Target, an NR LBD domain-containing protein from Rhabditida: MGREKDVSTRLIRPTIPEFDISRLLLFVERWDPDWEHDASIKIFDEGIAQYMLTDIESHYKYMAALILSKPSLRCRLVDKEPDDILDAEGNRITLVRRFRPAFV

Starting nanobody: QVKLEESGGGSVQTGGSLRLTCAASGRTSRLYTMGWFRQAPGKEREFVSGIDLIMGTTGYADSVKGRFTISRDNAKNTVDLQMNSLKPEDTAIYYCAARHSMKIARDPEKYNYWGQGTQVTVSS

Numbering runs sequentially along each chain, not by an antibody scheme. The target site combines helical residues (R23, L26, F27, P33, D34, W35, I56, E57, Y60, K61), loop residues (R30, W31, D32, A88) and D87 on a strand.

At the start, binder Y32 in CDR1 lies against target D32 and W35 and hydrogen-bonds to the target's R30 backbone. In CDR2, binder I54 meets target F27, while binder M55 contacts target R23, F27, I56 and Y60. M102 in CDR3 rests on target F27, W35 and E57.

All structures and binding effects here are computed, not measured. Mutations are always in the binder, and each design is compared with the incumbent, the best so far.

## Design 1

Does the T28→M variant hold onto the target as well as the starting nanobody?

Prediction: Yes, about as well. Threonine and the longer methionine both only graze target R30 from CDR1. The starting nanobody remains the incumbent.

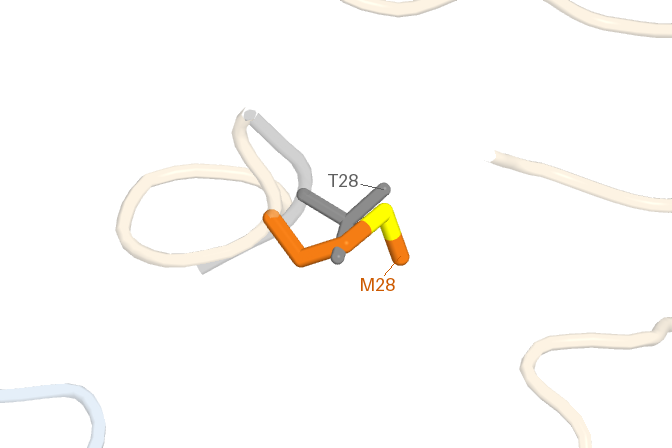
T28→M, with no target residue near enough to draw; close-ups show old side chains in gray, new ones in orange and target residues in blue. Only one of the repeated predictions is pictured each time, with dashes for its possible hydrogen bonds; the discussion ignores those that don't recur across predictions.

## Design 2

How is I54→D/M102→H expected to bind relative to the incumbent?

Prediction: Far worse, so the pair is dropped. The variant cannot be placed reliably on the target. Both original side chains cover target F27, and M102 also meets target W35. Polar replacements probably suit this aromatic patch poorly, though their effects cannot be separated.

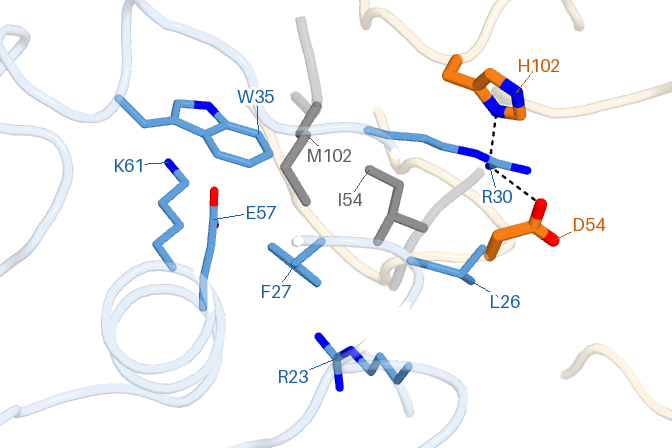
I54→D/M102→H with target R23, L26, F27, R30, W35, E57 and K61.

## Design 3

Can S29→P/L31→G out-bind the incumbent?

Prediction: No, it falls far short and is discarded. No dependable binding pose emerges. The original residues only skim target R30, so lost contacts explain little. A rigid proline and a flexible glycine may together distort CDR1.

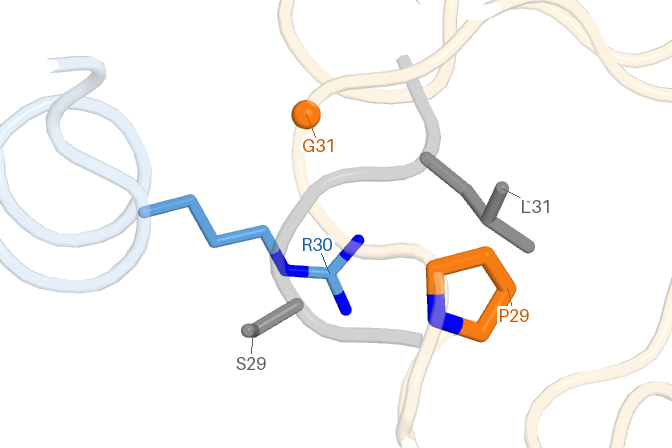
S29→P/L31→G laid onto the earlier design's pose, with target R30.

## Design 4

Does Y32→H/T57→R bind more tightly than the incumbent?

Prediction: Yes, more tightly, and it becomes the incumbent. Binder H32 keeps tyrosine's contacts with target R30, D32 and W35, while binder R57 brings a positive charge just within reach of target E57. Binder L31 gains a backbone hydrogen bond to target R30, and I54 spreads onto target L26 and R30, though M55 leaves target Y60. Neither mutation can be credited alone.

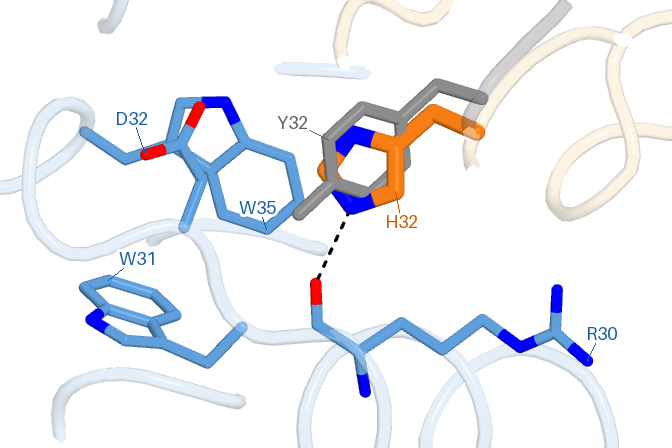
Y32→H with target R30, W31, D32 and W35.

## Design 5

Does R30→G/R57→M hold on as well as the incumbent?

Prediction: No, less well, and it is set aside. Binder R30 lightly touches target W31 and P33, and binder R57 target E57 and A88; neither replacement keeps a stable contact. Binder M55 also loses target A88. Removing positive charges near acidic target residues may be the cost.

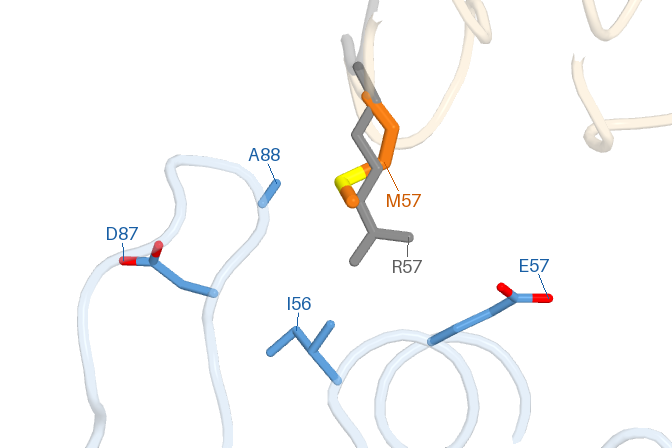
R57→M with target I56, E57, D87 and A88.

## Design 6

What is the expected effect of L53→I on binding?

Prediction: Likely little, so the incumbent stays. Either isomer sits in CDR2 at the fringe of target L26 and R30. Binder R30 gains a salt bridge to target D34 and binder T28 a backbone hydrogen bond to target R30, but I54 loses target L26.

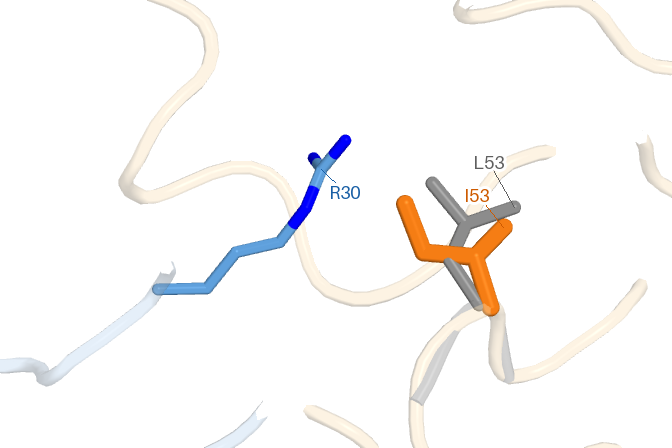
L53→I with target R30.

## Design 7

Can S29→D out-bind the incumbent?

Prediction: No, it ties and is not kept. Like serine, aspartate only brushes target E29 and R30, apparently too loosely for its charge to matter.

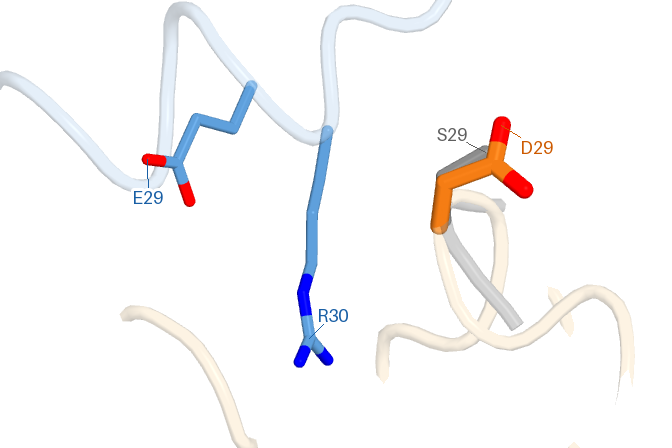
S29→D with target E29 and R30.

## Design 8

Does M55→F bind more tightly than the incumbent?

Prediction: No, less tightly, so methionine stays. Phenylalanine keeps the contacts with target R23, F27, I56 and A88 and adds target E57 and Y60. The wider contact does not explain the loss; a flexible chain may fit this spot better than a rigid ring.

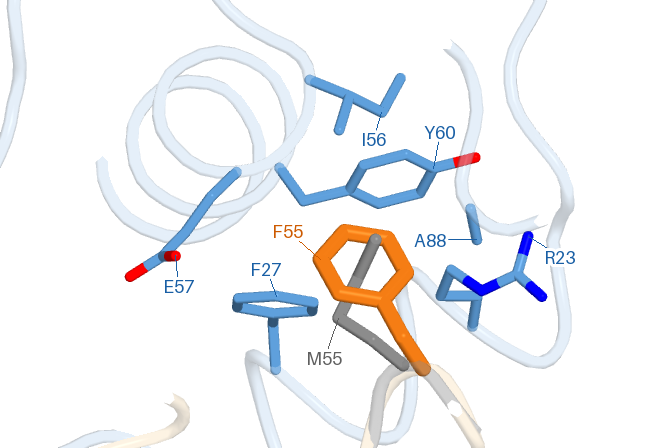
M55→F with target R23, F27, I56, E57, Y60 and A88.

## Design 9

Does R30→K/I54→Y hold on as well as the incumbent?

Prediction: Yes, and better, making it the new incumbent. Binder K30 forms salt bridges with target D32 and D34, where arginine only skirted the surface. Y54 keeps isoleucine's contacts with target L26, F27 and R30, reaches target W35, and hydrogen-bonds to the target's R30 backbone and, through its own backbone, to target R23.

Binder L31 and H32 give up their hydrogen bonds to target R30, H32 bonds to target D32 instead, and M55 reaches target E57 and Y60. Either mutation could drive the gain.

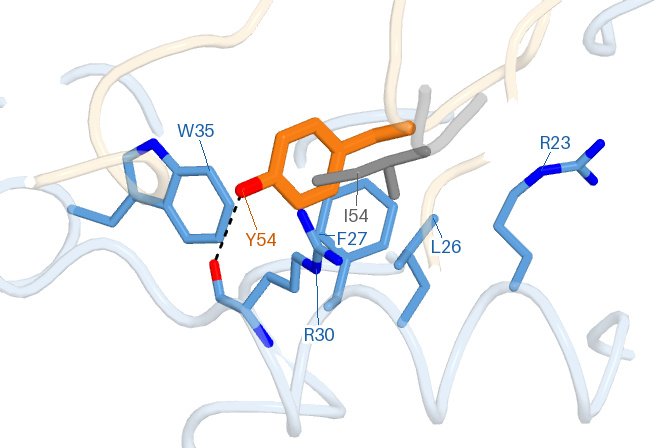
I54→Y with target R23, L26, F27, R30 and W35.

## Design 10

How is K30→H expected to compare with the incumbent?

Prediction: Likely comparable, and lysine stays. Histidine trades the salt bridges to target D32 and D34 for a hydrogen bond and close contact with D32. A polar partner for that aspartate may be enough, without a full charge.

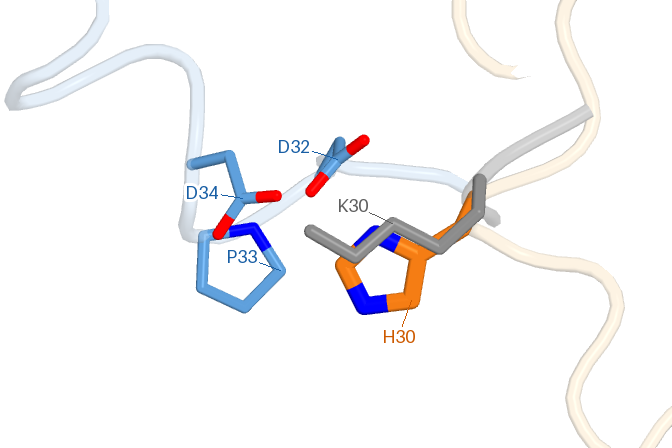
K30→H with target D32, P33 and D34.

## Design 11

Can L31→V out-bind the incumbent?

Prediction: Yes, it can, and valine is carried forward. Neither residue touches the target consistently, so contacts do not explain the gain. The smaller, branched side chain may help CDR1 settle into shape.

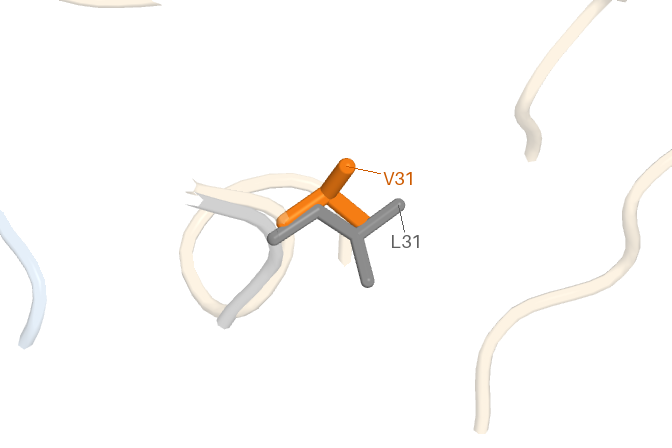
L31→V, with no target residue near enough to draw.

## Design 12

Does R57→W bind more tightly than the incumbent?

Prediction: No, far less tightly, and it is rejected. In the incumbent, binder R57 now forms a salt bridge with target E57. Tryptophan instead lies against target I56, D87 and A88 and hydrogen-bonds to the D87 backbone, while binder M55 loses target E57. The added surface apparently cannot replace the charge pair.

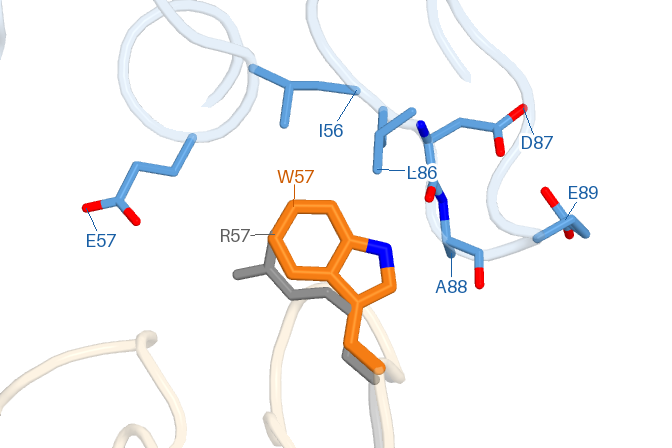
R57→W with target I56, E57, L86, D87, A88 and E89.

## Design 13

Does Y54→I hold on as well as the incumbent?

Prediction: No, much less well, so tyrosine stays. Isoleucine still meets target L26, F27 and R30 but loses target W35 and the hydrogen bond to the target's R30 backbone. Binder V31 and H32 bond to that residue instead, while binder K30 loses its salt bridges. This reversal suggests that tyrosine contributes to the gain in design 9, perhaps partly by positioning CDR1.

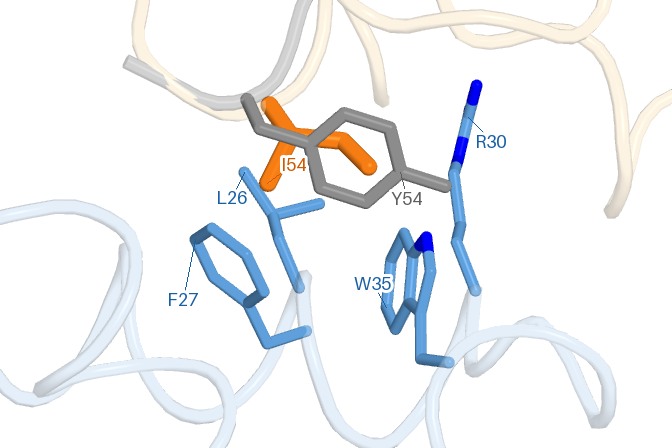
Y54→I with target L26, F27, R30 and W35.

## Design 14

What binding outcome is expected for S29→I?

Prediction: Likely the same as the incumbent, which stays. Serine hovers beside target residues R30 to P33, whereas isoleucine settles against target R30 and W31. The firmer contact at this edge brings no evident benefit.

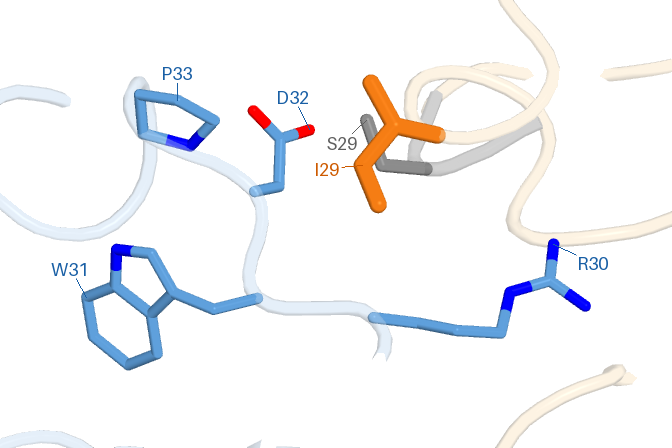
S29→I with target R30, W31, D32 and P33.

## Design 15

Can T28→M out-bind the present incumbent?

Prediction: Yes, it can, and it takes over. Methionine now rests against target R30, which threonine only grazes, and binder S29 closes in on the same residue. Binder D52 is no longer close to the like-charged target E57, although framework R72 approaches target R23. The same mutation is neutral in design 1, so its value seems to depend on the intervening changes.

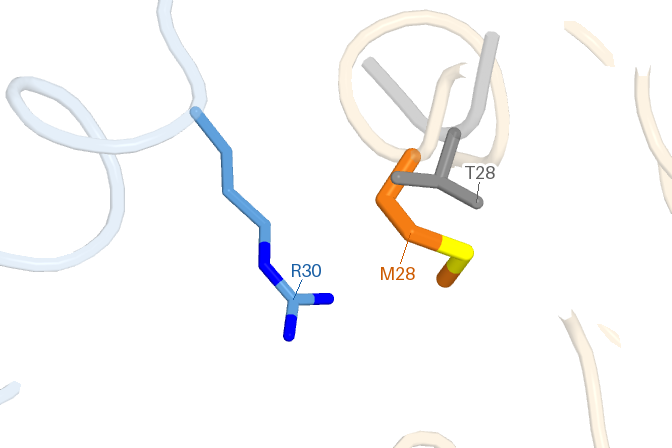
T28→M with target R30.

## Design 16

Does S29→A bind more tightly than the incumbent?

Prediction: No, about as tightly, and serine stays. Both small residues lie against target R30, suggesting that the serine hydroxyl adds little.

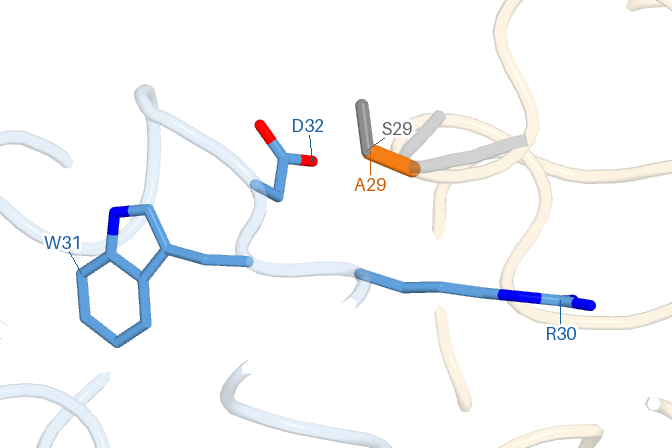
S29→A with target R30, W31 and D32.

## Design 17

Does H32→K/R57→N hold on as well as the incumbent?

Prediction: No, far less well, and both are dropped. Binder K32 still meets target D32 and W35, replacing histidine's hydrogen bond to D32 with a salt bridge. Binder N57 loses the salt bridge to target E57 and only skims target A88. Binder K30 also loosens against target D32, and M55 leaves target Y60.

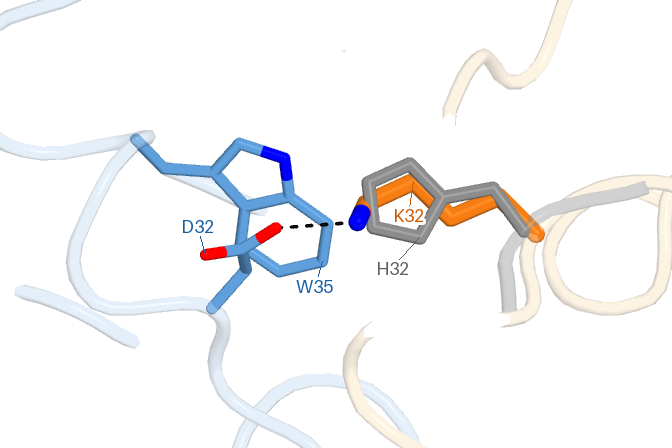
H32→K with target D32 and W35.

## Design 18

How is R57→N alone expected to fare against the incumbent?

Prediction: Likely worse, so arginine stays. The short, neutral asparagine again gives up the salt bridge to target E57, and binder K103 comes near the like-charged target K42. The loss is smaller than in design 17, implying that H32→K carries its own cost there despite its salt bridge.

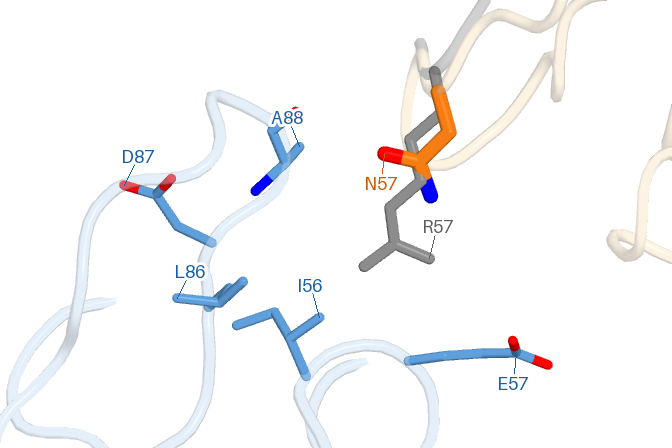
R57→N with target I56, E57, L86, D87 and A88.

## Design 19

Can Y54→F out-bind the incumbent?

Prediction: No, it falls short and is not adopted. The ring keeps its contacts with target L26, F27, R30 and W35, but without the hydroxyl, the hydrogen bond to the target's R30 backbone disappears. Binder S29, K30 and M55 also lose contacts. The penalty is milder than for isoleucine, suggesting that both ring and hydroxyl matter.

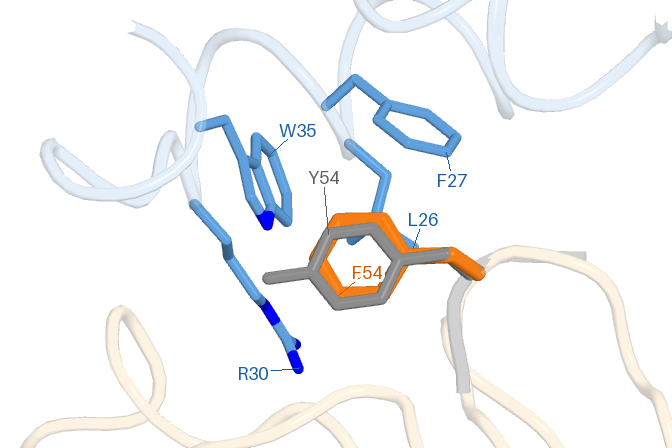
Y54→F with target L26, F27, R30 and W35.

## What this target wants

The overall best is design 15, carrying T28→M/R30→K/L31→V/Y32→H/I54→Y/T57→R. It is predicted to bind far better than the start, with a confidently modelled interface.

Final nanobody: QVKLEESGGGSVQTGGSLRLTCAASGRMSKVHTMGWFRQAPGKEREFVSGIDLYMGRTGYADSVKGRFTISRDNAKNTVDLQMNSLKPEDTAIYYCAARHSMKIARDPEKYNYWGQGTQVTVSS

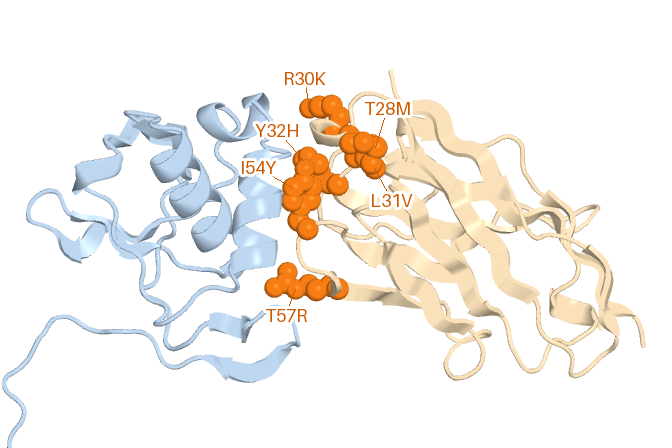
The final complex, with the target in pale blue, the binder in pale orange and side chains that differ from the start as orange spheres.

The predictions favor a hydrophobic center over target L26, F27 and W35. Binder Y54 supplies a ring and a hydrogen-bonding hydroxyl there, with flexible methionines at binder positions 55 and 102, although 102 is never varied alone. Framework N74 and N77 add hydrogen bonds to target R30.

Around that center, they favor partners for the target's acidic residues: arginine at binder position 57 for target E57, lysine or histidine at 30 for target D32, and histidine rather than lysine at 32. In the refined CDR1, methionine at 28 and valine at 31 help. Binder position 29 tolerates serine, alanine, aspartate and isoleucine, and 53 accepts leucine or isoleucine.

The predictions argue against removing the binder's charge at 57, losing the ring or hydroxyl at 54, placing phenylalanine at 55, or introducing the pairs I54→D/M102→H and S29→P/L31→G.